# Fitting a nanobody to a bacterial four-helix bundle

The target is a bacterial four-helix bundle protein, possibly one domain of a longer chain. The binding site spans neighbouring helices and the loops beside them.

Target sequence: METQIKEKIDKHVLIKRTKDFAHRCVKLCKALPEDWLGRHVRSQLMRCATSVAANYRAACISQTKPSFISKLGIVVEEADEACYWIEFIADEQLLTEHQCSGILHEAKELTSIFAASQKTARSNNKK

Starting nanobody: EVQLVESGGRLVRTGGSLRLSCAASGSTSSIANVGWFRQAPGKEREVVALISLSRGSTWHADFVKGRFTISRDNAKNTVYLQMNSLKPEDTAVYYCVAKLRRFRQSYWGQGTQVTVSS

The two are predicted to dock like this:
């Protein structure tokens, strides 16, 4: 019972956390320059960041473990791509490293969390 | 004030290879990034590949990954796009574009036509 309650709470926390992450990416993207490169990076980061939040929410209402595992795979891939674009922003000095460091740390942490969750879910689904 | 001149576009057969060149002149030391775009008839321009001149890192769109490679020759102020395993859907006008380090200013070349026949 305590494990099931903790799992439900953890999912609710991560749904909110991924939504908050997407909103932070919106704020970062609004600061990007309005040129061909800034528009490209904004489009790419907004797509993957919103996909993280949407697909994790969908994973949490999955009715089977295989469906949950599959949707987590999408979340991991999109979170990793968000890391790539945030690093790109800092590396190319489209924004300062200070502007990017906090959100990059969060993107990396989310990627690790979801990769670990998927691995655990796969191990538990062996039958 | 940067000028970009593309060259190398021509007619090639499916499966063929082609190398595009983008020669930069003028205030080239202020260029931070160079990209290749393409525009097929009736389609919007799309980013094909990017290179950072300061870090040398590259990015390629998924639809060209494994087939196209962006590179540079710093001594000649030239950026290349090596295009392998060409397909008819790669037919487009290819443009290079430069972004300056400190400004929103970007410079575009006039484009070079690539046509891939079956």
């Amino acid at each position: 019972m305590e494990t099931q309650i903790k799992e439900k709470i953890d999912k609710h926390v991560l749904i909110k956390r991924t939504k908050d992450f997407a909103h932070r990416c919106v704020k970062l993207c609004k600061a990007l320059p309005e040129d061909w490169l800034g528009r490209h990076v904004r489009s790419q980061l907004m797509r993957c960041a919103t996909s993280v939040a949407a697909n994790y929410r969908a994973a949490c209402i999955s009715q089977t473990k295989p469906s949950f595992i599959s949707k987590l795979g999408i979340v991991v891939e999109e979170a990793d791509e968000a890391c790539y674009w945030i690093e790109f922003i800092a590396d190319e000095q489209l924004l300062t490293e200070h502007q990017c460091s906090g959100i990059l740390h969060e993107a990396k942490e989310l990627t690790s969390i979801f990769a670990a969750s998927q691995k655990t879910a796969r191990s538990n689904n062996k039958k | 004030e940067v000028q970009l001149v593309e060259s190398g576009g021509r007619l090639v057969r499916t499966g063929g290879s082609l190398r595009l060149s983008c020669a930069a002149s003028g205030s080239t030391s202020s260029i931070a990034n160079v990209g290749w775009f393409r525009q097929a008839p009736g389609k919007e321009r799309e980013v094909v590949a990017l290179i950072s001149l300061s870090r040398g890192s590259t990015w390629h769109a998924d639809f060209v990954k494994g087939r196209f490679t962006i590179s540079r020759d710093n001594a000649k102020n030239t950026v290349y796009l090596q295009m392998n395993s060409l397909k008819p859907e790669d037919t487009a006008v290819y443009y290079c574009v430069a972004k300056l380090r400190r400004f929103r200013q970007s410079y575009w070349g006039q484009g070079t036509q690539v046509t891939v026949s079956s």

Every structure and binding effect here is computed, and none is measured. Numbering runs sequentially along each chain rather than following an antibody scheme.

At the start, binder residues F37, L50, V97, K99 and W108 gather around target W36. The binder's N33 and S52 hydrogen-bond to target E92, and its K99 forms a salt bridge with target D35. Each mutant is made from, and compared with, the best design so far.

## 1. R55→K, A98→L and S106→I

Q: What happens when R55→K in CDR2 joins A98→L and S106→I in CDR3?

A: Predicted affinity falls. Originally, R55 hydrogen-bonds to the backbone of target D91, while A98 grazes target W36 and S106 hydrogen-bonds to it. Isoleucine lacks serine's hydroxyl, which may matter, but the mutant cannot be placed reliably and no single replacement can be blamed.

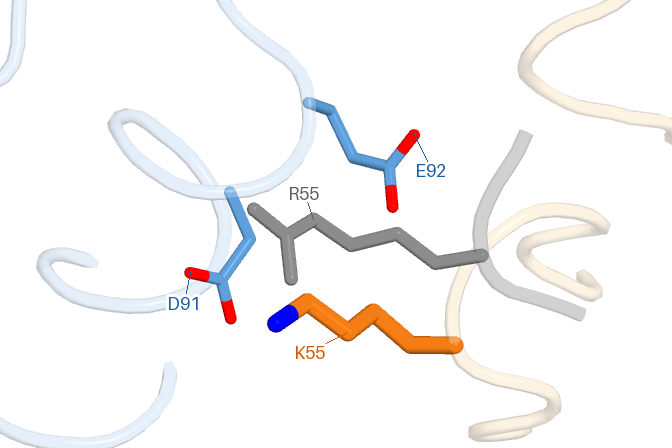
R55→K near target D91 and E92, with the old side chain gray, the new one orange and target residues blue. Each close-up shows one of several predicted models, with close polar atoms joined by dashes; the text follows the consensus of the predictions, so the two can differ.

## 2. W59→M

Q: How does W59→M in CDR2 fare?

A: It underperforms in silico. Binder W59 lies against target H40, Y84 and W85. The mutant's pose is uncertain, but a thin, flexible methionine probably covers these rings less well than tryptophan does.

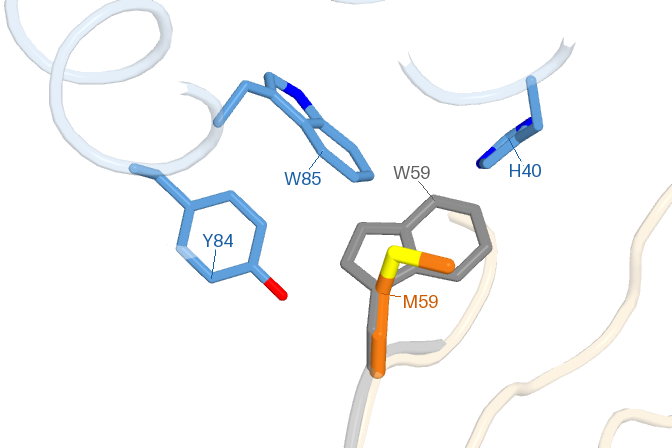
W59→M laid onto the earlier design's pose, with target H40, Y84 and W85.

## 3. R104→K

Q: What does R104→K do in CDR3?

A: Predicted affinity holds about level, and arginine stays. R104 only brushes target E34 and D35, and lysine keeps both the positive charge and a faint contact with D35. Binder K99 loses touch with target L94 at no evident cost.

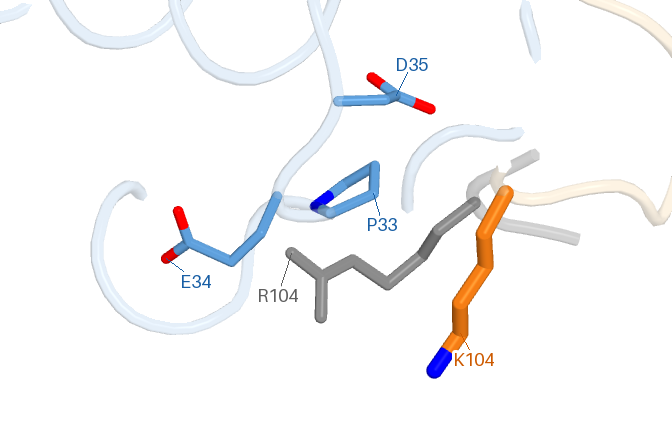
R104→K beside target P33, E34 and D35.

## 4. L50→F

Q: What follows from L50→F in CDR2?

A: The replacement is predicted to weaken binding. Leucine nestles against target W36 and L37, whereas the mutant has no dependable pose. Phenylalanine is also hydrophobic, so its size or shape may be the difficulty.

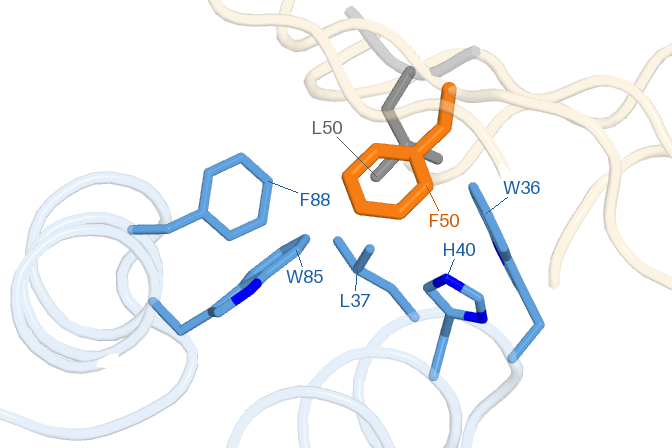
L50→F among target W36, L37, H40, W85 and F88.

## 5. S106→D

Q: How does the design respond to S106→D in CDR3?

A: Predicted affinity rises sharply, making this the best design so far. Serine offered a hydrogen bond to target W36. Aspartate rests against target D35 and W36, hydrogen-bonds to the W36 backbone and forms a salt bridge with target R39. Its carboxylate probably suits a spot where a backbone donor and a positive charge are both within reach. Nearby, binder A98 gains a backbone hydrogen bond to W36, and binder R104 meets target P33.

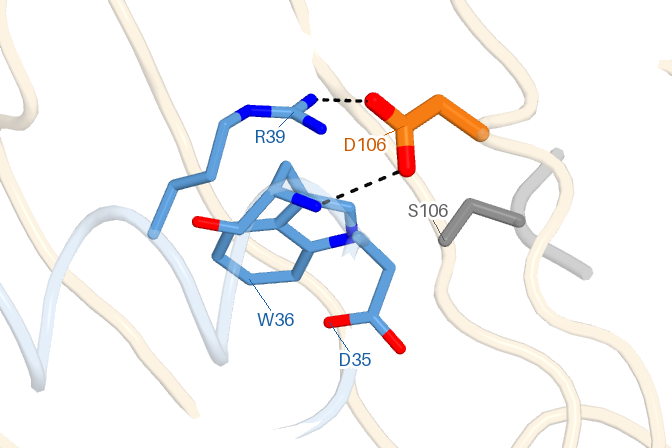
S106→D with target D35, W36 and R39.

## 6. F103→G

Q: With D106 carried forward, what comes of F103→G in CDR3?

A: This mutant outperforms in silico, so G103 is kept too. Phenylalanine had no consistent contact, and glycine only skims target D35, so contacts do not explain the gain. Glycine might let the loop bend more comfortably.

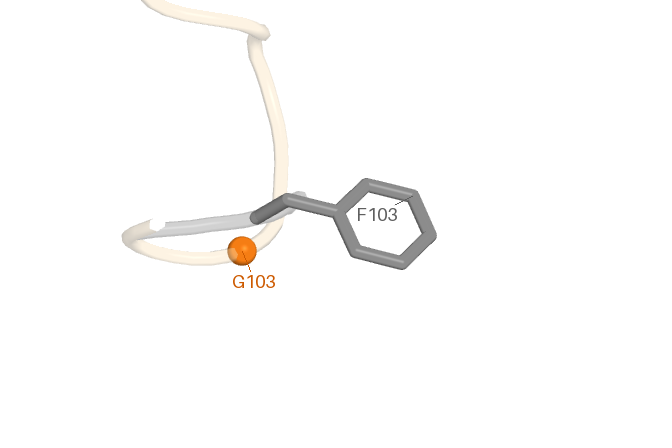
F103→G, with no target residue close enough to draw.

## 7. L50→E

Q: What is the effect of L50→E in CDR2?

A: Predicted affinity falls steeply. In the best design so far, L50 sits against target W36 and F88. No trustworthy pose emerges with glutamate, plausibly because burying a negative charge between these aromatic residues is costly.

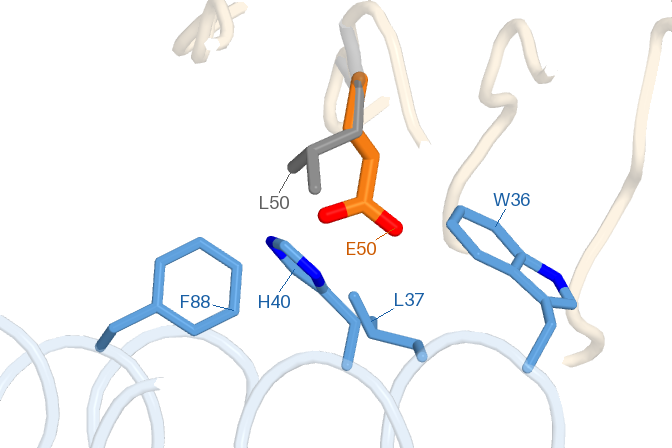
L50→E laid onto the earlier design's pose, with target W36, L37, H40 and F88.

## 8. L50→M, R55→H and W59→S

Q: What if CDR2 takes L50→M, R55→H and W59→S together?

A: The combination is predicted to weaken binding greatly. Beforehand, L50 touches target W36 and F88, R55 touches target D91, and W59 covers target H40, Y84 and W85. The new contacts are uncertain. Shrinking tryptophan to serine is a reasonable suspect given mutant 2, though the effects cannot be separated.

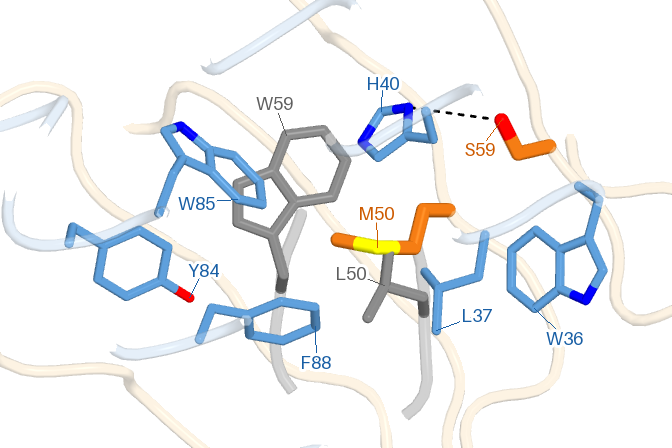
L50→M and W59→S with target W36, L37, H40, Y84, W85 and F88.

## 9. G35→I, V97→I and A98→G

Q: Where does G35→I in CDR1 lead, alongside V97→I and A98→G in CDR3?

A: The mutant underperforms badly in silico. All three original residues meet target W36: G35 lightly, V97 by packing and A98 through a backbone hydrogen bond. The larger isoleucines may crowd the tryptophan, but without a reliable pose this remains an inference about the group.

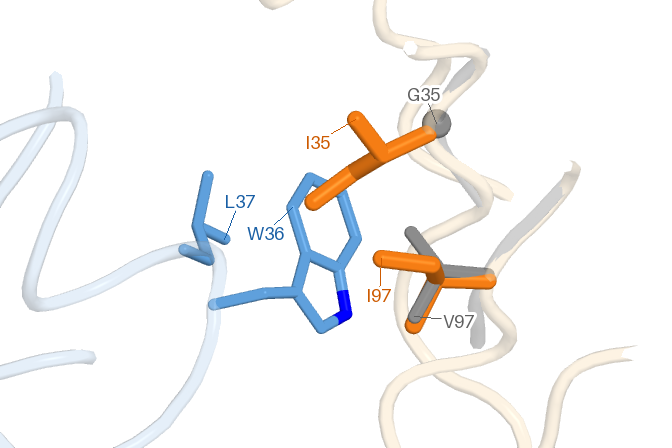
G35→I and V97→I laid onto the earlier design's pose, with target W36 and L37.

## 10. R55→N

Q: How does R55→N in CDR2 perform on its own?

A: Predicted affinity drops a long way. Arginine's packing against target D91 gives way to a hydrogen bond with target E92, while binder N33 loses its contact with target W36. That indirect loss may contribute, but the contacts leave the size of the drop unexplained. A new hydrogen bond does not guarantee a better design.

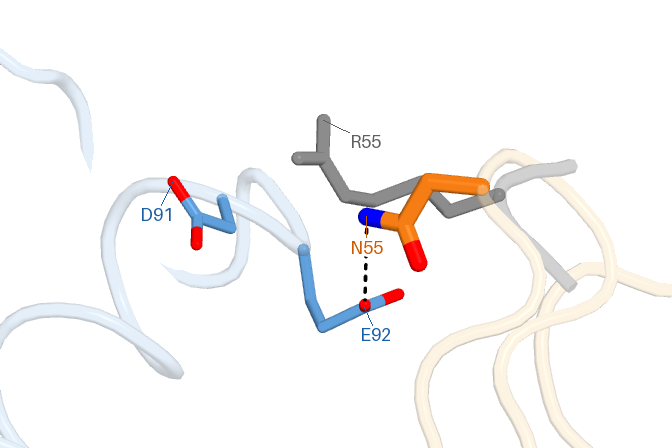
R55→N near target D91 and E92.

## 11. W59→Y

Q: What about W59→Y, exchanging one aromatic residue for another in CDR2?

A: Much weaker binding is predicted. Tryptophan spans target H40, Y84 and W85, and the tyrosine mutant cannot be positioned with confidence. Taken with methionine's result, this suggests that the patch needs the breadth and shape of tryptophan's fused rings.

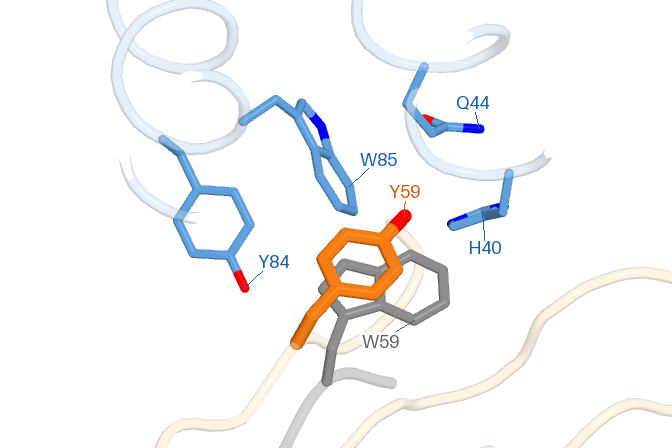
W59→Y with target H40, Q44, Y84 and W85.

## 12. S52→V

Q: What does S52→V in CDR2 bring?

A: It brings a large fall in predicted affinity. Serine's hydroxyl hydrogen-bonds to target E92, which valine's side chain cannot do. The new pose is unresolved, but a branched hydrocarbon probably makes a poor neighbour for that carboxylate.

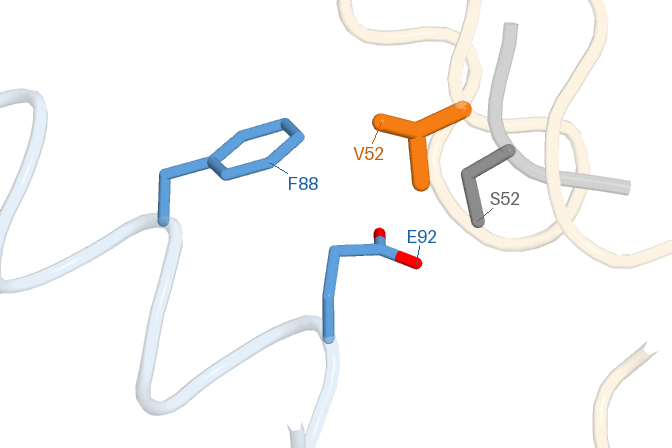
S52→V beside target F88 and E92.

## 13. N33→D, V34→Y and R104→F

Q: How do N33→D and V34→Y in CDR1 combine with R104→F in CDR3?

A: Together they underperform by a wide margin in silico. Binder N33 lies against target W36 and L37 and hydrogen-bonds to E92. Binder V34 only grazes W36, as R104 does target E34 and D35. Aspartate might repel E92, and tyrosine might disturb the loop, but no firm pose is available to test either idea.

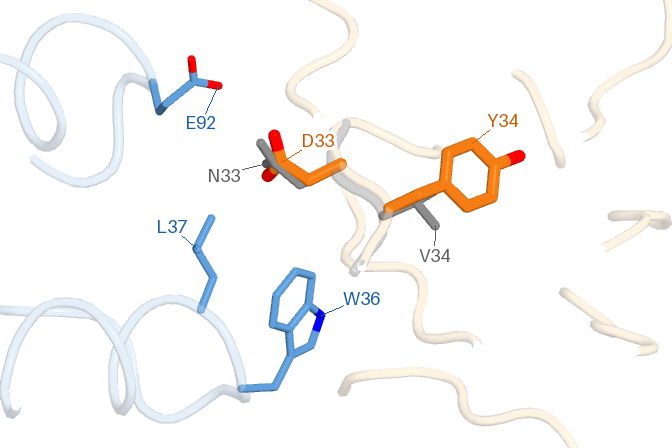
N33→D and V34→Y laid onto the earlier design's pose, with target W36, L37 and E92.

## 14. L50→H, R55→S and R104→N

Q: What results from L50→H and R55→S in CDR2, with R104→N in CDR3?

A: The set is predicted to strengthen binding, and all three replacements are carried forward. H50 keeps leucine's contacts with target W36 and F88, adds L37 and H40, and hydrogen-bonds to H40. S55 gives up arginine's contact with target D91 and scarcely reaches E92. N104 settles against target P33, where arginine only brushed E34 and D35. Histidine's compact, polar ring is an appealing explanation, but no mutant isolates it.

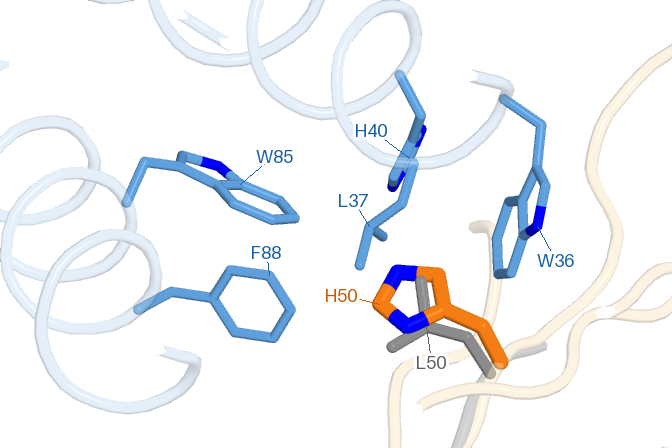
L50→H among target W36, L37, H40, W85 and F88.

## 15. S55→T, A98→G and N104→H

Q: What happens with S55→T in CDR2, plus A98→G and N104→H in CDR3?

A: Predicted affinity is essentially unchanged, so these replacements are not kept. T55 turns a faint contact with target E92 into a hydrogen bond. G98 preserves the backbone hydrogen bond to target W36, and H104 preserves the packing against target P33. These positions seem tolerant of this particular combination.

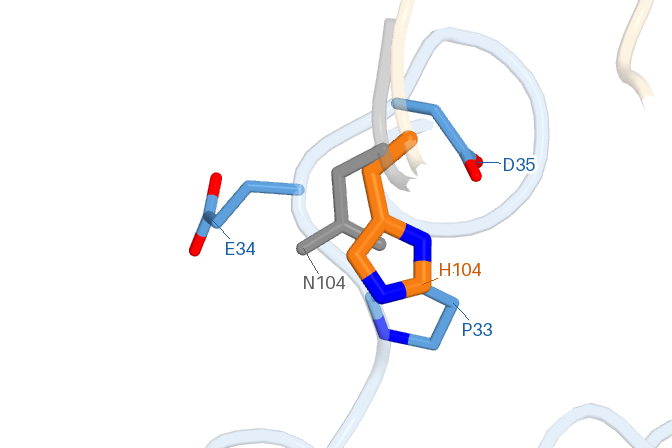
N104→H beside target P33, E34 and D35.

## What this target wants

Mutant 14 is the overall best, with a confidently modelled interface and predicted affinity far above the start. It carries L50→H, R55→S, F103→G, R104→N and S106→D.

Final sequence: EVQLVESGGRLVRTGGSLRLSCAASGSTSSIANVGWFRQAPGKEREVVAHISLSSGSTWHADFVKGRFTISRDNAKNTVYLQMNSLKPEDTAVYYCVAKLRRGNQDYWGQGTQVTVSS

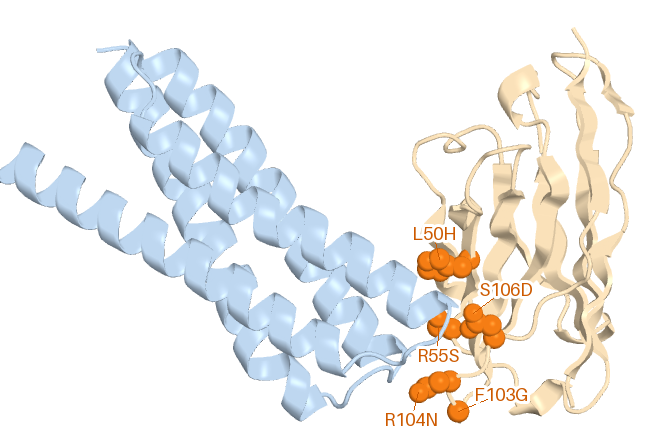
The whole final complex, with the target pale blue, the binder pale orange and side chains that differ from the start as orange spheres.

The predictions favor a close-fitting pocket for target W36, lined by binder N33, F37, H50, V97 and K99, with a backbone hydrogen bond from position 98. Beside it they favor complementary charges: binder K99 for target D35, and binder D106 for target R39 and the W36 backbone. That aspartate gives the clearest gain from a single replacement.

Elsewhere on the binder, they favor tryptophan at 59 over target H40 and W85, and small, neutral hydrogen-bond donors at 33 and 52 for target E92. Glycine is preferred to phenylalanine at 103. Histidine does well at 50, at least alongside S55 and N104, while position 55 follows no simple rule.

The predictions argue against phenylalanine or glutamate at 50, valine at 52, asparagine at 55 and smaller side chains at 59. Less certainly, since those replacements come in groups, they also discourage extra bulk around target W36 and a negative charge facing target E92.